# Substitutions in a nanobody directed at an RNA-binding protein

The target was an RNA-binding protein from Pseudomonadota.

Target sequence: MKRKFLALSIVAPSGQRIAQGMKTLEVRSWHPEQLPLKDLLLVENKNFLNHDADEEQGVAVALVDVESVHVWQRNEVEAACASYWAEGYFAWQLSNVRPIKNRVEVPAKRKIYLIEMDHA

Starting nanobody, numbered sequentially along the chain: QLQLVETGGGLVKPGGSLRLSCVVSGFTISDYTMAWVRQAPGKELEWVSDIYGDTGYAYYADSVKGRFTISTDNAKNTLYLQMSSLKPEDTAVYYCARRGDSVDDIRDYWGQGTQVTVSS

This is the structural model for those sequences.
């Protein structure tokens, strides 16, 4: 049965790192308007999306909750699976990670967007 | 093919100046946040500065604030770092990088680097 989800695209392999529990912080230069976010669908894609209308095929990899957001700290580079720290980012605390085992192809778009997907 | 090529490094005495250049092909730098990062021998990567392509607003690490200036020449698709009042602590390989909305978006998009050595 199809359901609507809020979705966030993420470039490979970071979606899988979240699904596996390796990456516990998602780090962005922006943050959601309302928290907590429940049942955020992570859509893993290959290429960076540069413009608002950019879209490509992605794969649903996990559902997560976003509990809270804080200013990203220097000692959180490993938790974000990042190569370095920089000023100007927010860390999104992820929880309740639910990997999606079946391959489900869905569109990847910028920011947070609505998507319909079959979810058993 | 994305390419970022850093030049302008060299040996300079303390208090001296250098201007680093990063020539970019494969994407338009004004569509992105561009960054300089550096790695001193045996140290972790350290963010130095970035510049937002849409606004021209720049951020600097505290260690370089007031001494370094990041800029672009969009017609040449080139990023610059003007370094002045150089200190031995600034000795590092300097890389230019493309930053995105996420820290994952800047992974693996930097050049071979250019060596800056500040020594008597």
């Amino acid at each position: 049965m199809k359901r609507k989800f809020l979705a966030l695209s993420i470039v490979a392999p970071s979606g899988q790192r979240i699904a596996q529990g390796m990456k516990t912080l998602e780090v962005r230069s922006w943050h959601p308007e309302q928290l907590p976010l429940k049942d955020l669908l992570l859509v893993e894609n290959k290429n960076f999306l540069n413009h608002d209308a950019d879209e490509e095929q992605g794969v649903a990899v996990a559902l997560v909750d976003v509990e809270s957001v804080h200013v990203w700290q220097r000692n959180e580079v490993e938790a974000a699976c990042a190569s370095y720290w920089a000023e100007g980012y927010f860390a999104w605390q992820l929880s309740n990670v639910r990997p999606i085992k079946n391959r489900v192809e869905v569109p990847a778009k910028r920011k947070i967007y609505l998507i319909e997907m079959d979810h058993a | 093919q994305l390419q970022l090529v850093e030049t302008g490094g060299g040996l300079v005495k303390p208090g001296g100046s250098l201007r680093l250049s990063c020539v970019v092909s494969g994407f338009t730098i004004s569509d992105y946040t561009m960054a300089w990062v550096r790695q001193a021998p045996g140290k972790e990567l350290e963010w130095v500065s970035d510049i937002y392509g849409d606004t021209g607003y720049a951020y600097y690490a505290d260690s370089v604030k007031g001494r370094f200036t990041i800029s672009t020449d969009n017609a040449k698709n080139t990023l610059y770092l003007q370094m002045s009042s150089l200190k031995p602590e600034d000795t590092a390989v300097y890389y230019c990088a493309r930053r995105g909305d996420s820290v994952d978006d800047i992974r693996d998009y930097w050049g071979q680097g250019t060596q800056v050595t500040v020594s008597s």

All structures and binding changes were predicted by computation, not measured in the laboratory.

1. Where D31→I was made in CDR1, the binder's predicted affinity was essentially preserved. Neither aspartate nor isoleucine made lasting contact with the target in this pose, which may explain why removing the charge mattered little. The starting design remained the incumbent.

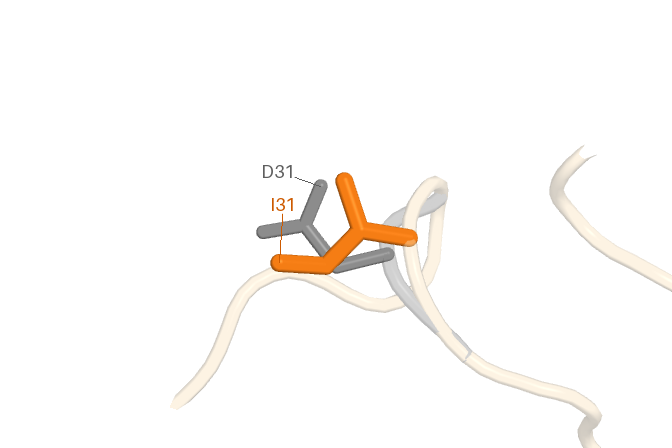
D31→I, with the old binder laid onto the new pose, the old side chain gray and the new orange; target residues, blue in close-ups, are too distant to appear here. Each close-up shows one of several predicted models, with close polar atoms joined by dashes; a bond that most other predictions lack is treated as absent in the text.

2. The R99→L mutant, in CDR3, was predicted to bind better and became the incumbent. Arginine had hydrogen-bonded to target Y89 and the backbone of target E87. Leucine instead lay against target Y84, as binder V103 now did too, suggesting that nonpolar packing suited this aromatic patch.

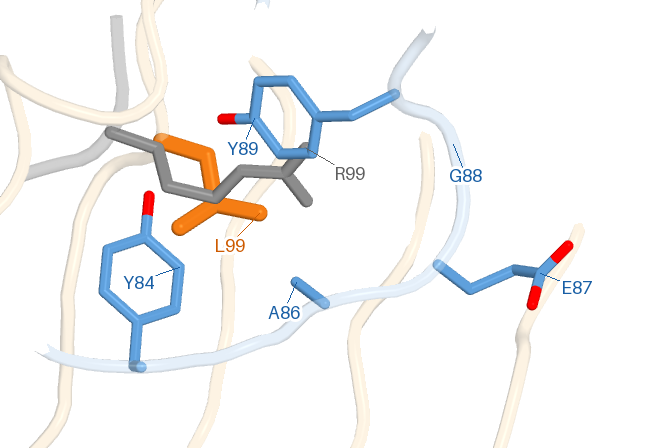
R99→L beside target Y84, A86, E87, G88 and Y89.

3. The D105→T mutant was expected to bind less avidly than the incumbent and was dropped. The CDR3 aspartate had rested against target F48. The mutant could not be placed reliably on the target, so its contacts offered no explanation.

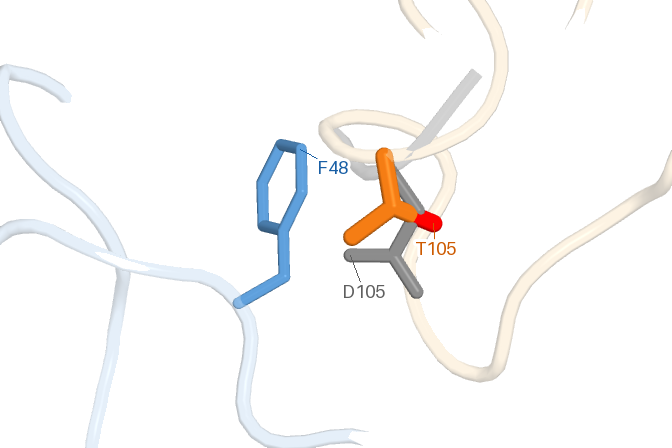
D105→T beside target F48.

4. The modelled interaction of the D104→F mutant lost much strength against the incumbent. Aspartate had hydrogen-bonded to target S14, despite the nearby negative charge of target E26. A phenylalanine side chain cannot make that bond, a plausible cause, although the mutant's pose was uncertain.

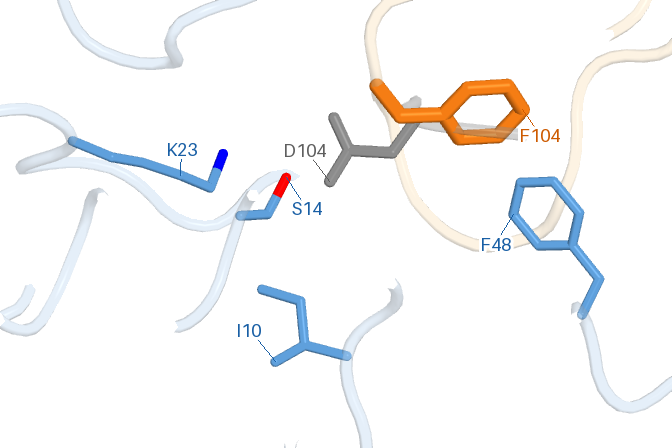
D104→F among target I10, S14, K23 and F48.

5. In the L99→Y mutant, predicted recognition of the target was far poorer than in the incumbent. Leucine had packed against target Y84, whereas tyrosine gave no dependable model of the complex. Its rigid ring may have fitted badly where leucine and the flexible arginine could both be accommodated.

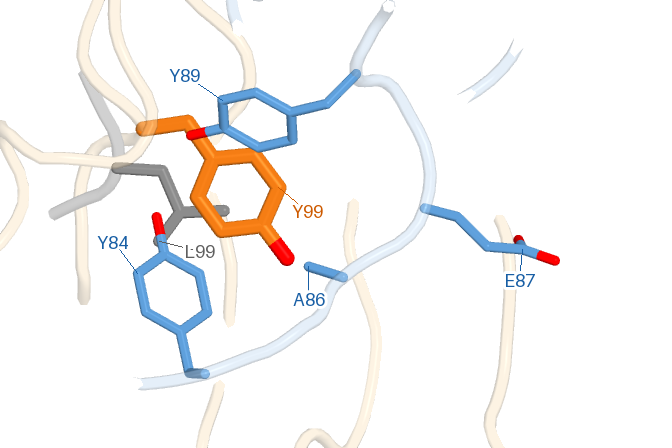
L99→Y beside target Y84, A86, E87 and Y89.

6. The G100→P mutant, modelled with the target, was seemingly a stronger binder and was carried forward. The backbone hydrogen bond at this CDR3 position moved from target Y89 to target S29, and the pose shifted. Binder W47 left target W85 and A86, while binder D31 gained backbone hydrogen bonds to target R110 and K111 and approached target D52. Proline's restricted backbone may have favored this arrangement.

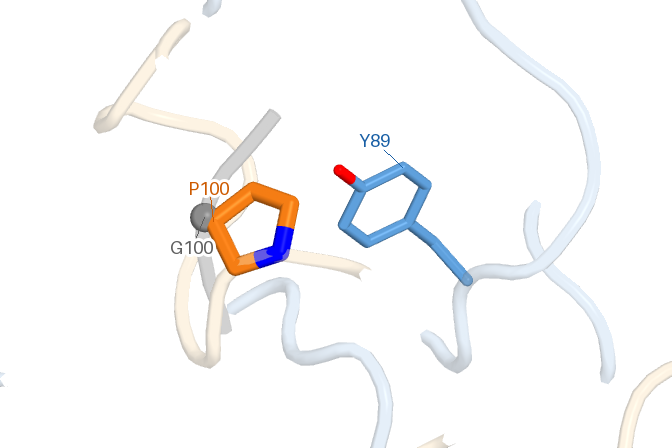
G100→P beside target Y89.

7. Where I106→L was made in CDR3, computed affinity was about the same, and the incumbent stood. Isoleucine had only grazed target Y84. Leucine packed against it, and binder Y52 gained a hydrogen bond to target K111, but these additions brought no evident benefit.

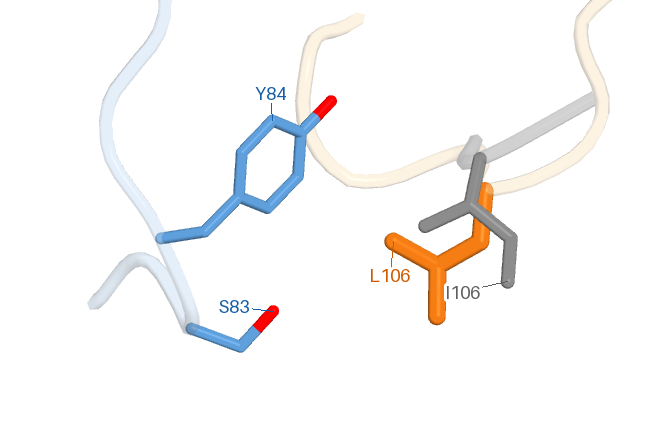
I106→L beside target S83 and Y84.

8. The D54→E mutant, in CDR2, was predicted to bind better and was kept. Neither acid touched the target consistently. Elsewhere, hydrogen bonds appeared from binder Y32 to target D52 and from binder T33 to target S29, so the longer side chain may have acted indirectly.

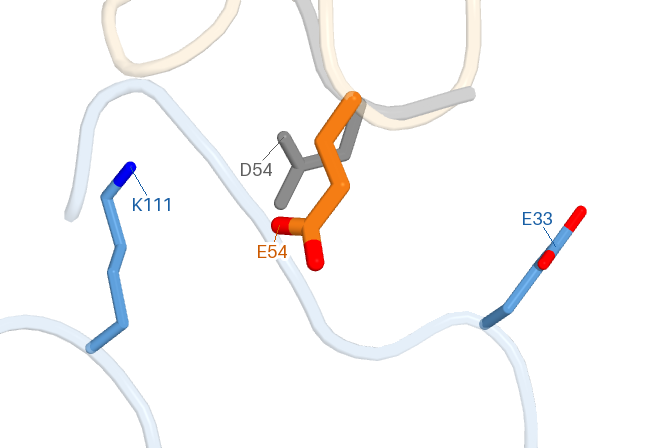
D54→E with target E33 and K111.

9. The F27→E mutant was expected to bind far less avidly than the incumbent. The CDR1 phenylalanine had merely brushed target D52. Glutamate lay against target H51, but hydrogen bonds from binder Y32 to target D52 and from binder D105 to target N50 disappeared. The ring may have supported the shape of its own loop.

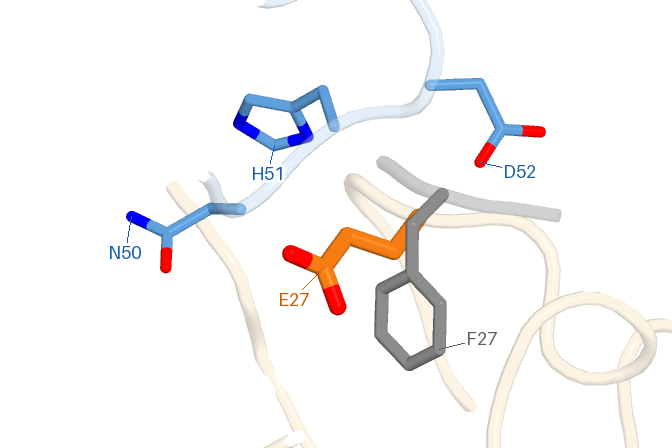
F27→E beside target N50, H51 and D52.

10. The modelled interaction of the T55→L mutant roughly kept the incumbent's strength, and threonine stayed. It had touched target E33 from CDR2, whereas leucine found no regular partner. That contact seemed dispensable, and even accompanying losses, including the bond from binder Y52 to target K111, carried no clear cost.

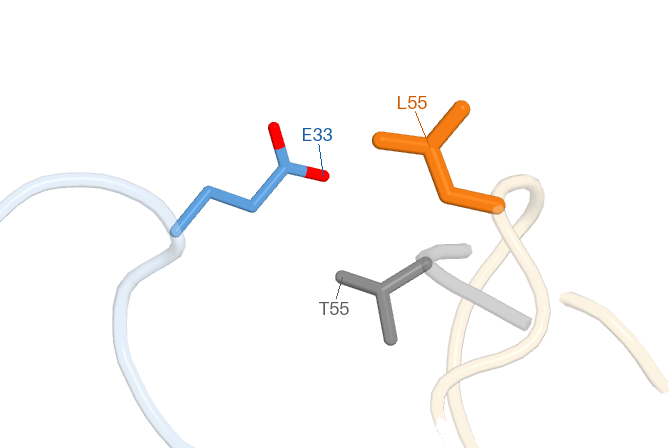
T55→L with target E33.

11. In the Y59→K mutant, computed recognition was far poorer than in the incumbent. The CDR2 tyrosine had hydrogen-bonded to target H31 and packed against target F90. Lysine reached target G88 and F90 but lacked the bond, and binder Y57 also parted from target H31. The site appeared to prefer a ring bearing a polar group.

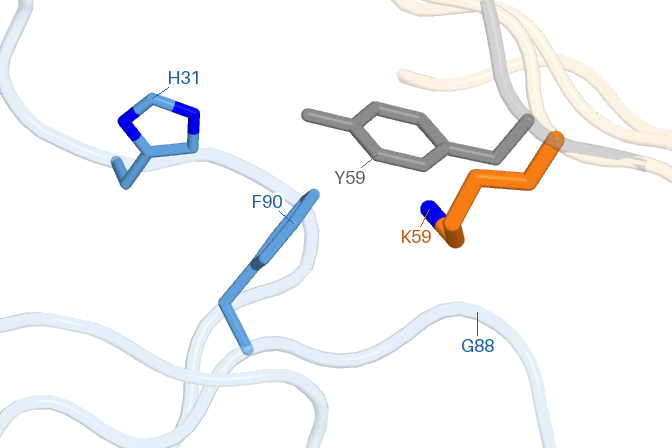
Y59→K among target H31, G88 and F90.

12. The Y32→S mutant, modelled in the complex, was seemingly a weaker binder. From CDR1, tyrosine had hydrogen-bonded to the side chain and backbone of target D52 and leaned on target D52 and R110. Serine retained a hydroxyl but none of these contacts, probably because it was too short.

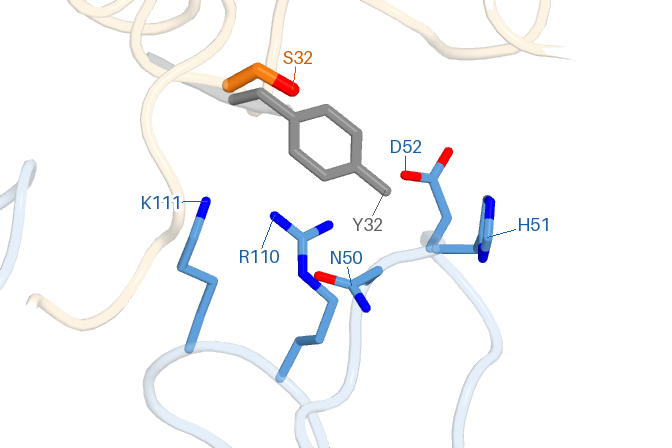
Y32→S with target N50, H51, D52, R110 and K111.

13. Where V103→L was made in CDR3, predicted affinity fell sharply. Both side chains nestled against target V27, W72, Y84 and Y89, but leucine lost valine's backbone hydrogen bonds to target V27 and Y84. Binder D104 also separated from target S14 and F48. Leucine's different shape may have pushed the loop out of position.

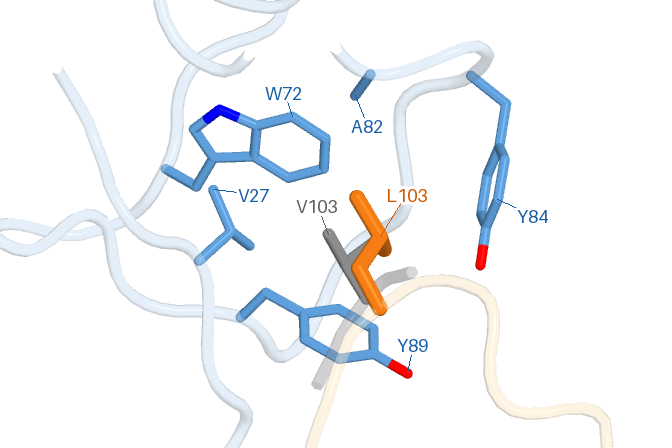
V103→L among target V27, W72, A82, Y84 and Y89.

14. The Y109→L mutant was predicted to bind far worse and was discarded. Tyrosine, at the end of CDR3, had scarcely reached target N50, and leucine made no lasting contact. Binder Y32 and T33 lost their hydrogen bonds to target D52 and S29, respectively, suggesting that the ring helped position other binder residues.

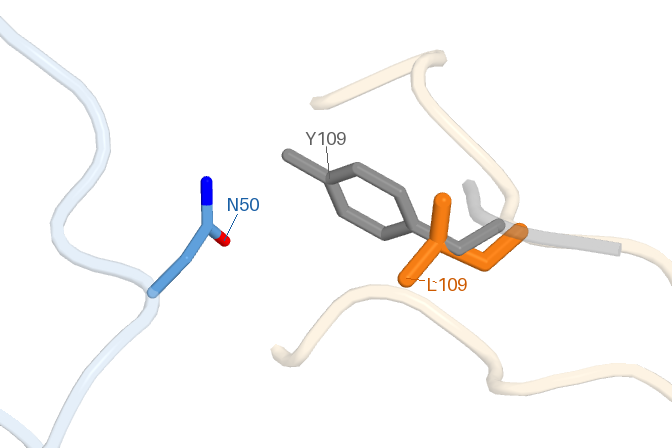
Y109→L with target N50.

15. The D31→I mutant, now made in the current incumbent, was expected to bind more avidly and replaced it. Since G100→P, the aspartate had lain near the like charge of target D52. Isoleucine packed against that residue and kept the backbone bond to target R110, while binder T28 gained a backbone bond to target D52. Relief of a repulsion absent from the starting pose could explain why the same substitution had earlier been neutral.

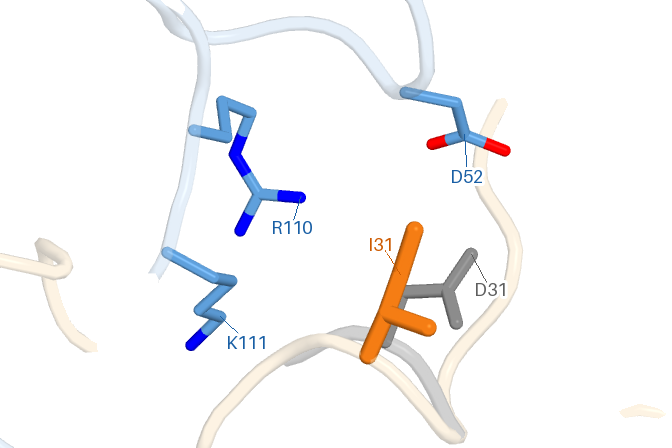
D31→I beside target D52, R110 and K111.

16. The modelled interaction of the P100→H mutant was much weaker than the incumbent's. Histidine contacted target F48 and L49, and the backbone hydrogen bond returned from target S29 to Y89. The pose shifted, and binder T28 and I31 lost contacts with target D52, supporting the inference that proline maintained the favored orientation.

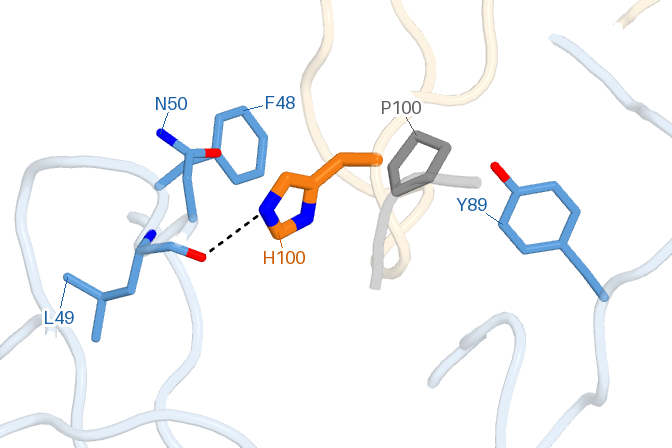
P100→H among target F48, L49, N50 and Y89.

17. In the I31→Q mutant, predicted recognition was about equal to the incumbent's, so isoleucine stayed. Glutamine preserved the contacts with target D52 and R110, adding a side-chain hydrogen bond to the latter and packing against target K111. Avoiding negative charge here apparently mattered more than hydrophobicity.

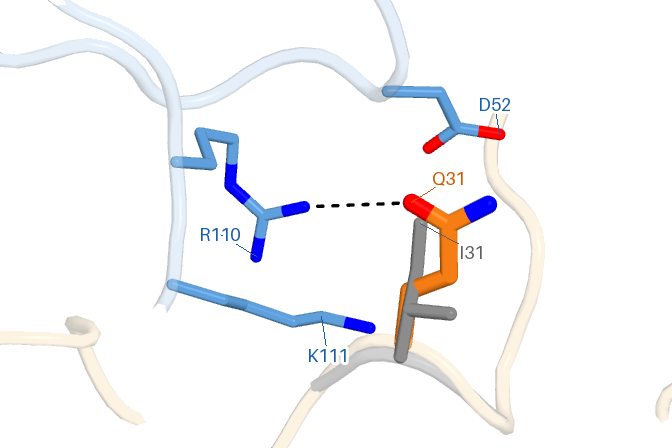
I31→Q beside target D52, R110 and K111.

18. The V103→I mutant, modelled with the target, was seemingly no different as a binder and was not adopted. Like leucine, isoleucine kept valine's packing partners and lost the backbone bond to target Y84, but it preserved backbone pairing with target V27. The β-branching shared by valine and isoleucine may have favored this strand-like geometry.

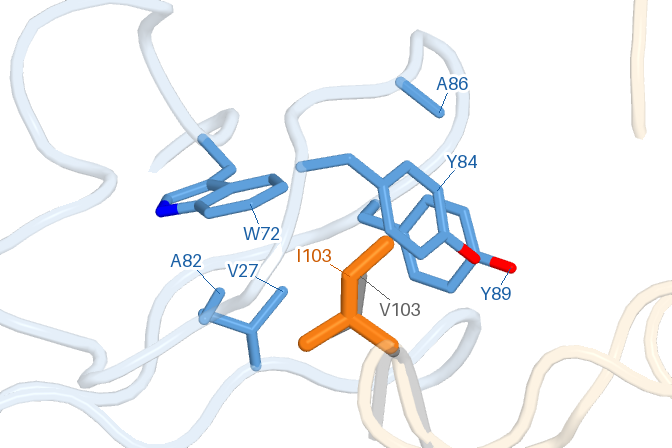
V103→I among target V27, W72, A82, Y84, A86 and Y89.

19. Where D108→V was made in CDR3, predicted affinity climbed, and the mutant became the incumbent. Neither residue had a persistent partner on the target, and binder L99 lost a contact with target G88. The contacts did not explain the gain.

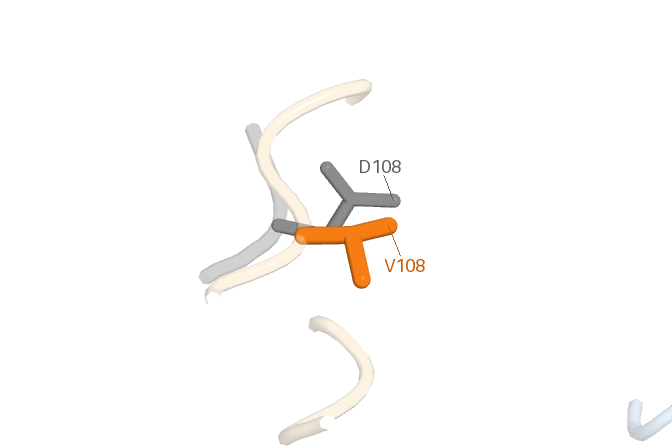
D108→V, with no target residue near enough to be drawn.

The best design carried D31→I, D54→E, R99→L, G100→P and D108→V. Its interface was modelled with confidence, and it was predicted to bind far better than the starting nanobody.

Final sequence: QLQLVETGGGLVKPGGSLRLSCVVSGFTISIYTMAWVRQAPGKELEWVSDIYGETGYAYYADSVKGRFTISTDNAKNTLYLQMSSLKPEDTAVYYCARLPDSVDDIRVYWGQGTQVTVSS

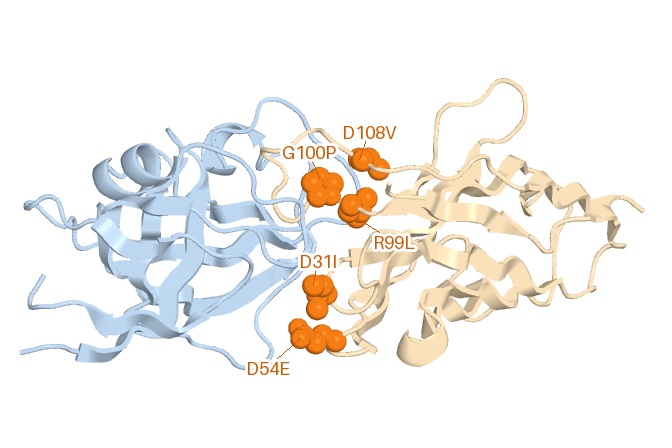
The final complex, with the target pale blue, the binder pale orange and the substituted side chains as orange spheres.

The predictions favored a binder whose CDR3 paired its backbone with target V27 and S29. Within that loop they preferred valine or isoleucine at 103 against the target's aromatic residues, proline at 100, leucine at 99, and aspartates at 104 and 105. Binder D101, never varied, formed salt bridges with target R110 and K111.

Elsewhere on the binder, they favored an uncharged residue at 31 beside target D52, and hydrogen-bonding tyrosines at 32 and 59. Binder F27, E54, V108 and Y109 were preferred despite little or no direct contact. The predictions argued against the ring-bearing replacements tried at 99, 100 and 104, against leucine or threonine at 103 and 105, respectively, and against giving up the aromatic side chains at 27, 32, 59 and 109.